Fitting a nanobody to an acidic surface with exposed hydrophobic side chains

A surface that mixes hydrophobic and charged side chains poses a chemical problem: a binder must cover the former without stripping water from the latter and leaving them unpaired. The site on this target, a carbohydrate-binding domain-containing protein from Cellulosimicrobium sp. CUA-896, was of that kind, with largely hydrophobic strands bordered by acidic loops. All structures and binding outcomes described here came from computation, not experiment.

Target sequence: MTSHAADGIVSKDGLVIAGGDLTVDAGDDGVRGKDYLVVTGGTLDVTAAADGLKSTEDGDEALGFVDLRGGSVTITSGDDGVQAVTDVIVSGGTLDVVAAGGAGETVADDASAKGLKGDVGVVVGDDAAVTVDAADDGLHANGAVAISGGSVSLASGTTACTPTAT

Starting nanobody sequence: QVQLVESGGGLVQPGGSLRLSCAASGSISFINLMGWYRQAPGEQRESVASMYSGKHIFYADSVKGRFTISRDNAKNTVALQMNSLKPEDTAVYYCHALVRSGGSLSEYWGQGTQVTVSS

Predicted complex (target, then binder):
Amino acid sequence: MTSHAADGIVSKDGLVIAGGDLTVDAGDDGVRGKDYLVVTGGTLDVTAAADGLKSTEDGDEALGFVDLRGGSVTITSGDDGVQAVTDVIVSGGTLDVVAAGGAGETVADDASAKGLKGDVGVVVGDDAAVTVDAADDGLHANGAVAISGGSVSLASGTTACTPTAT
Amino acid sequence: QVQLVESGGGLVQPGGSLRLSCAASGSISFINLMGWYRQAPGEQRESVASMYSGKHIFYADSVKGRFTISRDNAKNTVALQMNSLKPEDTAVYYCHALVRSGGSLSEYWGQGTQVTVSS
Repeated sequence: MTSHAADGIVSKDGLVIAGGDLTVDAGDDGVRGKDYLVVTGGTLDVTAAADGLKSTEDGDEALGFVDLRGGSVTITSGDDGVQAVTDVIVSGGTLDVVAAGGAGETVADDASAKGLKGDVGVVVGDDAAVTVDAADDGLHANGAVAISGGSVSLASGTTACTPTAT
Repeated sequence: QVQLVESGGGLVQPGGSLRLSCAASGSISFINLMGWYRQAPGEQRESVASMYSGKHIFYADSVKGRFTISRDNAKNTVALQMNSLKPEDTAVYYCHALVRSGGSLSEYWGQGTQVTVSS
């Protein structure tokens, strides 16, 4: 059963998706883990009216992250594709994000429509393949964006990478 | 600014054991993640075991029950105890870490250590 007015999959602690073929169609956030959200394998297809993937713990710098380590993740979101209160990490696997209809769309003043948004950092590792089409920034961090390798393709309505990646 | 140095690889018979160790040094505020990847000739590098700073440990299905990861946060080291080794465990094993230095989180890799499981 898909909820059109609520979040898709929610954990009040950590959430790990290790495999399977998951399709989420949510009226708010797609998949949310409070302490962390980790995907190690499987196929995850998320359609969300708000954020696609989200982690929310803001009281501990070791938590509140999203780490995509493997598998195939496809996100179509109304707001951010992936949002974390610390870091968004794509350490492996494939990630395909369309946020708020993509780069050609107009973003409302109070909306966030970024591909990957980490309040502290965004990290793309050597083994990751990332494609982002976002109405606002492609990759956005309040601290730093670090791309150590991988395959990264960004289309954005404003800035592909904020701040400039290191 | 951060270096990862592995040790403990070598040649072992099937059913044997090895212990890998990795030490991180340099400008380190916080190590978010330490772990091990491996790569056999002609194959893609794969995650073997990883340990986030707080609690959570991940193992590849192929090594569960045989491998044990541990960290010593005081020494910024991670170890991989490998028991019941099989020929298919033969690979170069790489130490991997996500390290926060100042406000930035970055990925680091060791140079690798060879593990060979052969009769």

Residues are numbered sequentially along each chain, not by an antibody scheme, and belong to the nanobody unless assigned to the target. Each candidate was made from the current lead, initially the starting nanobody.

The first candidate combined S104L and L105T in CDR3. S104 had only grazed target A144, while L105 lay against target D87, I89 and V123. Predicted affinity decreased, and the pair was dropped. L104 reached target G143, A144 and T166, but T105, although hydrogen-bonded to target D87, gave up the hydrophobic contacts. That loss probably outweighed the gain next door.

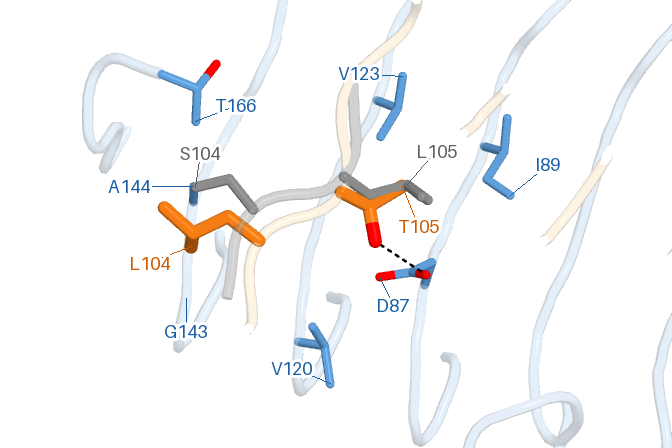
S104L and L105T near target D87, I89, V123 and A144, with old side chains gray, new ones orange and target residues blue. These views use one predicted model apiece and draw its polar contacts as dashes; the text follows the consensus of the predictions, so the two can differ.

Next came S50T in CDR2 and G103R in CDR3. S50 had hydrogen-bonded to target R69, and G103 had brushed target V120. This candidate came out behind in the prediction. T50 kept the bond and R103 found little to touch, while Y52 lost contact with target V38 and L105 with target I89. The added bulk may have disturbed nearby packing.

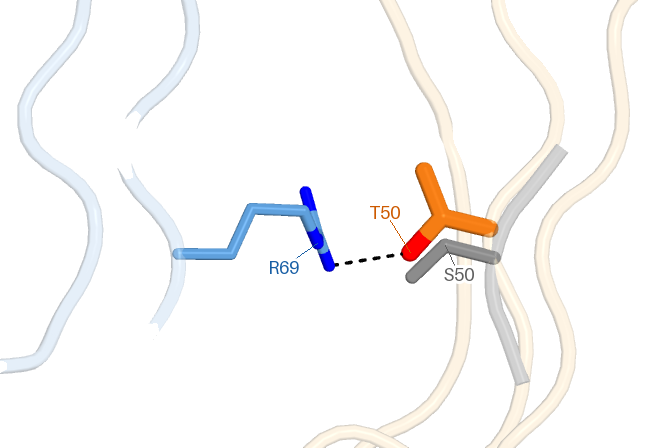
S50T beside target R69.

H56L and I57A changed adjacent CDR2 residues. H56 had rested on target V16 and Y36, hydrogen-bonding to the latter, whereas I57 had no lasting contact. Predicted affinity was essentially unchanged, so the current lead stayed. L56 still met target Y36, suggesting that the histidine's hydrogen bond was dispensable, although gains and losses elsewhere may have cancelled.

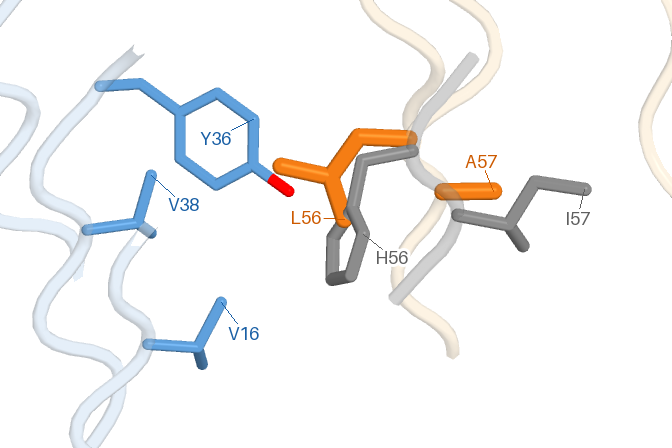
H56L and I57A with target V16, Y36 and V38.

Another CDR2 candidate paired Y52I with H56Y. Y52 had covered target V38, F65 and D67 and hydrogen-bonded to that aspartate, while H56 met target V16 and Y36. The predicted effect was strongly negative. No reliable binding geometry emerged, so contacts could not explain the result, though losing the ring and hydroxyl of Y52 was a plausible cause.

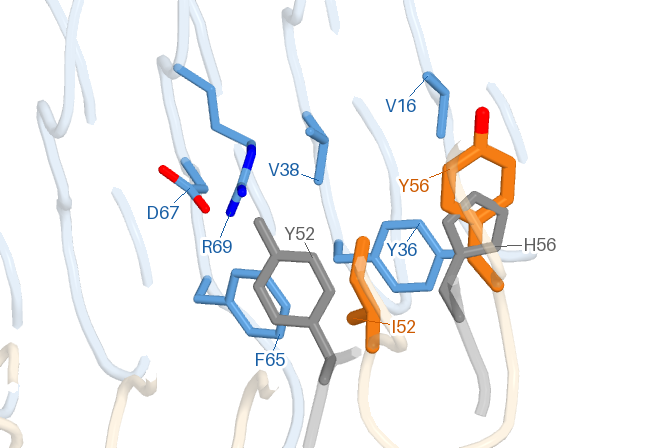
Y52I and H56Y among target V16, Y36, V38, F65 and D67.

F58D and R100G replaced a CDR2 ring lying on target V16, V38 and T40 and a CDR3 arginine salt-bridged to target D87. Together they were expected to reduce affinity greatly, and the nanobody could not be placed with confidence. Putting a carboxylate beside valines while removing a positive charge probably suited this acidic site poorly.

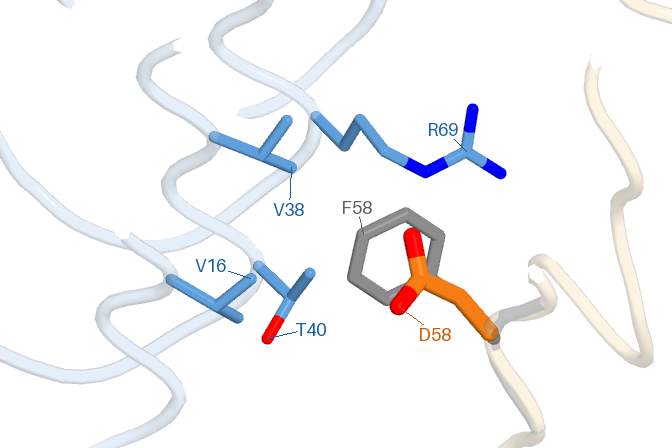
F58D laid onto the current lead's pose, with target V16, V38, T40 and R69.

F58I was tried with L98P, altering the same ring and a CDR3 leucine that touched target I89. Predicted affinity fell steeply, again without a trustworthy model of the complex. Proline restricts the backbone and lacks an amide hydrogen, so it may have distorted CDR3, but this pair alone could not apportion the loss.

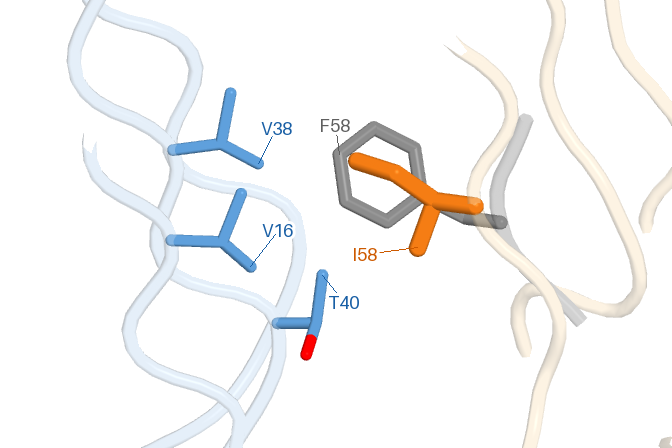
F58I facing target V16, V38 and T40.

F58I was then paired with S104V, replacing the ring over target V16, V38 and T40 and the serine at the edge of target A144. This candidate came out far ahead in the prediction and became the current lead. I58 retained only the contact with target T40, V104 settled against target A144, and F30 gained contact with target E61. Valine plausibly suited the alanine's methyl group better than serine had, although neither mutation was tested alone. The result also pointed to L98P as the likelier liability in the preceding pair.

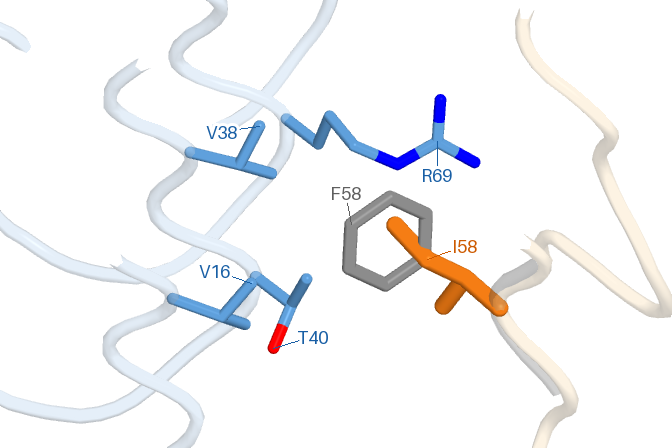
F58I with target V16, V38, T40 and R69.

R100Y and E107Y exchanged charged CDR3 residues for aromatic ones. R100 had paired with target D87. E107 had touched target G125 and hydrogen-bonded to target S148 and the backbone of target D126, despite that aspartate's like charge. The mutations were predicted to destabilize the complex severely. With no dependable structure to inspect, loss of these polar interactions was only a likely explanation.

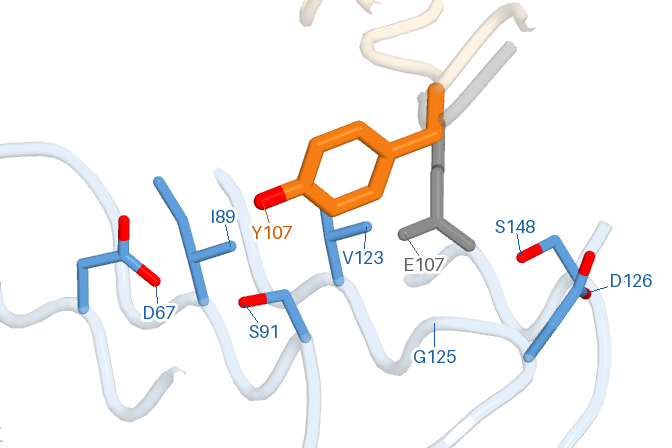
E107Y near target G125, D126 and S148.

Y52R and L98N replaced the tyrosine on target V38, F65 and D67 and the leucine on target I89. Predicted affinity decreased sharply, and the binding geometry was left uncertain. An arginine might seem suited to an acidic target, but both mutations presumably withdrew hydrophobic cover from the strands.

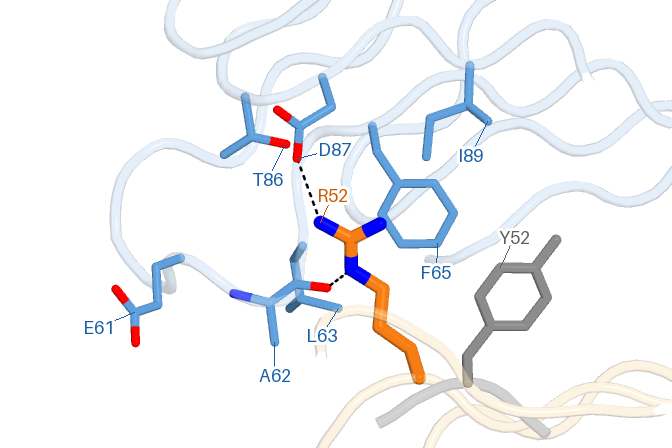
Y52R with target E61, F65, D87 and I89.

In CDR2, G54V was combined with H56L. G54 had made no persistent contact, and H56 still engaged target V16 and Y36. The predicted effect was positive, and both mutations entered the current lead. V54 reached target Y36, A62 and L63, L56 lay on target V16 and Y36, and Y52 gained a hydrogen bond to target R69. Since H56L had earlier belonged to a neutral pair, the valine was a plausible contributor, though it was not isolated.

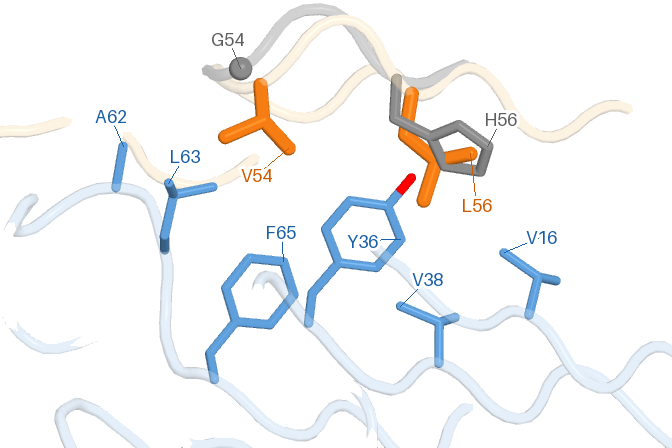
G54V and H56L beside target V16, Y36, A62 and L63.

Y52Q and E107I followed. Y52 now lay against target F65 and hydrogen-bonded to target D67 and R69, while E107 held its bonds to target D126 and S148. The candidate fell far behind in the prediction. Q52 kept only the contact with target F65, and I107 lay on target S91 and V123. This new packing apparently could not repay the hydrogen bonds lost at both positions.

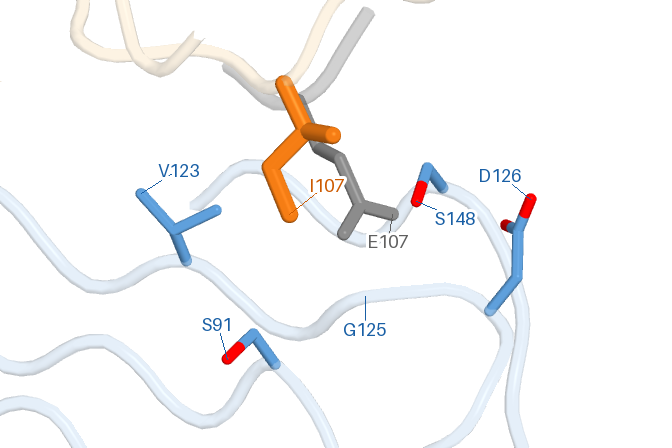
E107I among target S91, V123, D126 and S148.

N32K in CDR1 came with R100K. N32 had skimmed target F65 and I89, and R100 had supplied the salt bridge to target D87. The predicted effect was neutral, and neither mutation was kept. K32 took over that bridge, touched target I89 and hydrogen-bonded to the backbone of target E61, while K100 made only glancing contact. The charge pairing seemed to have moved without net benefit.

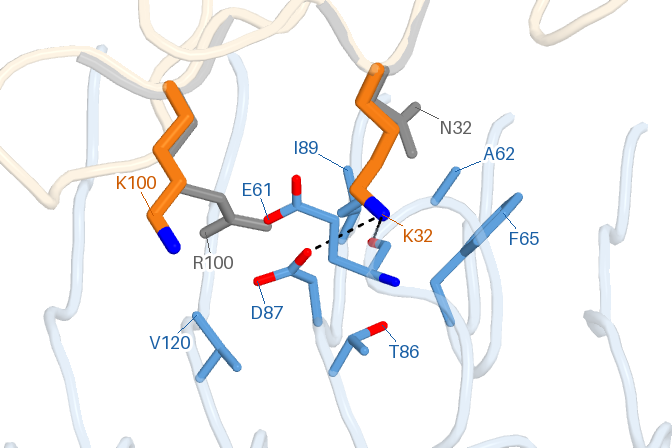
N32K and R100K near target E61, D87, I89 and V120.

F30H and Y52G altered a CDR1 ring resting on target E61 and A62 and the tyrosine engaging target F65, D67 and R69. A large decrease in predicted affinity resulted. Neither new residue held a steady contact, and V54 lost target Y36 and A62. Glycine probably left a gap that the new contacts of L56 and I58 could not offset, and the loss at position 30 may have added to the cost.

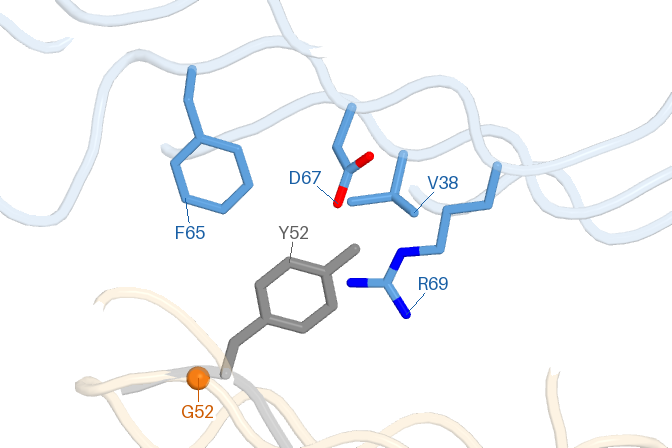
Y52G with target V38, F65, D67 and R69.

V54F and E107S enlarged the valine on target Y36, A62 and L63 and shortened the glutamate bonded to target D126 and S148. This pair was expected to reduce affinity. F54 found target Y36, L63 and F65, but S107 lost touch with the target, and framework W109 lost its hydrogen bond to target D126. Serine was probably too short to stand in for glutamate.

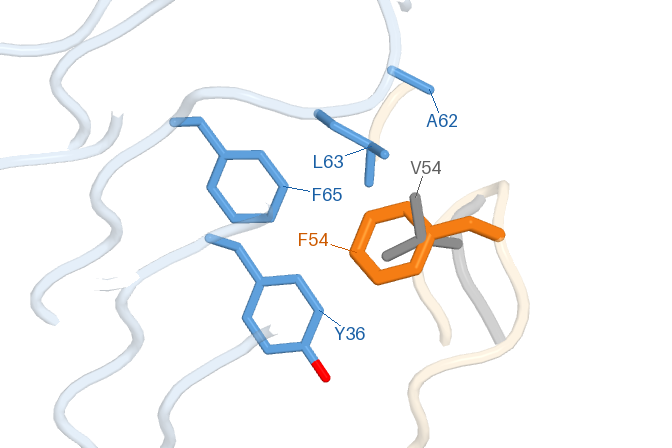
V54F beside target Y36, A62, L63 and F65.

S50D and I58D placed carboxylates near target R69. S50 had hydrogen-bonded to that arginine, and I58 lay against both it and target T40. The predicted effect was strongly negative. D50 did form a salt bridge with target R69, but Y52 lost its bond there, and D58 touched only target T40. Dehydrating the acids near a hydrophobic strand likely cost more than the bridge returned.

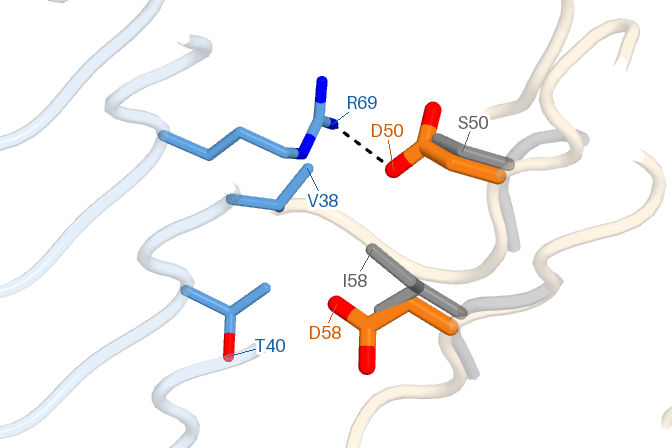
S50D and I58D with target V38, T40 and R69.

N32R was combined with V99I in CDR3. N32 had only light contact with target F65 and I89, and V99 had none that persisted. The pair was predicted to stabilize the complex and became the current lead. R32 salt-bridged to target D87, hydrogen-bonded to target T86 and the backbone of target E61 and A62, and lay along target F65 and I89. R100 kept its own bridge, although V54 lost its contacts. Arginine's long stem and charged tip probably matched this mixed patch, but an indirect contribution from I99, still off the interface, could not be excluded.

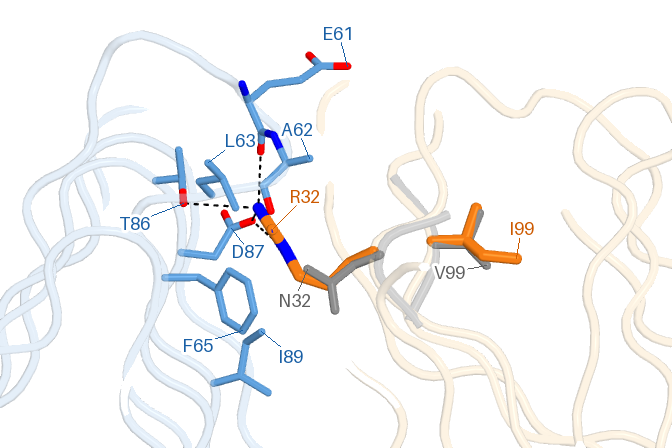
N32R and V99I with target E61, A62, F65, T86, D87 and I89.

R32F and E107A replaced that arginine, with its network around target D87, and the glutamate bonded to target D126 and S148. Predicted affinity decreased, so the current lead stood. F32 preserved the packing against target F65 and I89 and V54 regained its contacts, but A107 scarcely reached target S148. Hydrophobic contact apparently did not make up for the missing polar bonds.

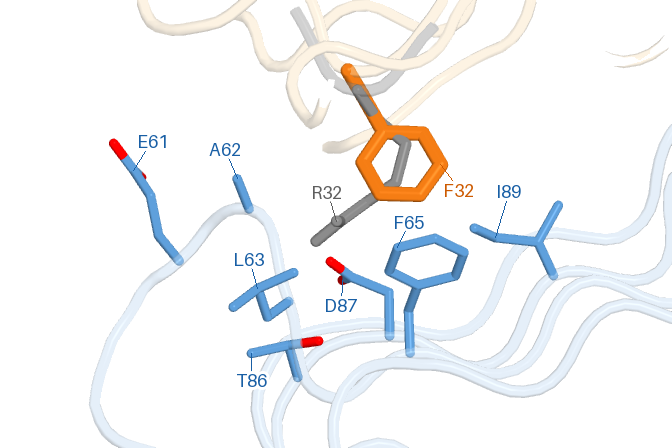
R32F among target E61, F65, D87 and I89.

The best design overall carried N32R, G54V, H56L, F58I, V99I and S104V. It came out far ahead of the starting nanobody in the prediction, with a confidently modelled interface.

Final nanobody sequence: QVQLVESGGGLVQPGGSLRLSCAASGSISFIRLMGWYRQAPGEQRESVASMYSVKLIIYADSVKGRFTISRDNAKNTVALQMNSLKPEDTAVYYCHALIRSGGVLSEYWGQGTQVTVSS

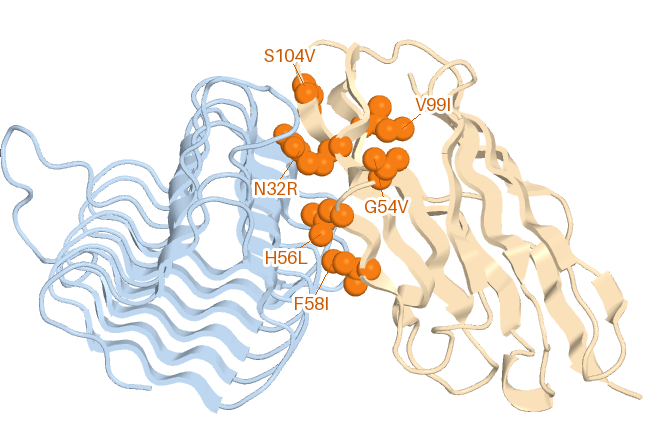
The whole final complex, with the target pale blue, the nanobody pale orange and the mutated side chains as orange spheres.

Taken together, the predictions favored hydrophobic cover for the target's nonpolar side chains: L98 and L105 around target I89, L56 on target Y36, V104 on target A144 and F30 by target A62. Isoleucine served at position 58, beside target T40. Valine at 54 belonged to a favorable pair, but its contacts did not persist in the final model.

They also favored specific partners for the polar groups: arginines at 32 and 100 for target D87, tyrosine at 52 spanning target F65, D67 and R69, serine at 50 for target R69, and glutamate at 107 for target S148 and the backbone of target D126. Framework R45 and S47 added polar contacts but were never varied. Because mutations came in pairs, these preferences remained inferences. Within that limit, the predictions argued against replacing Y52 or E107, placing aspartate at 58, putting proline or asparagine at 98, or shortening L105 to a polar residue.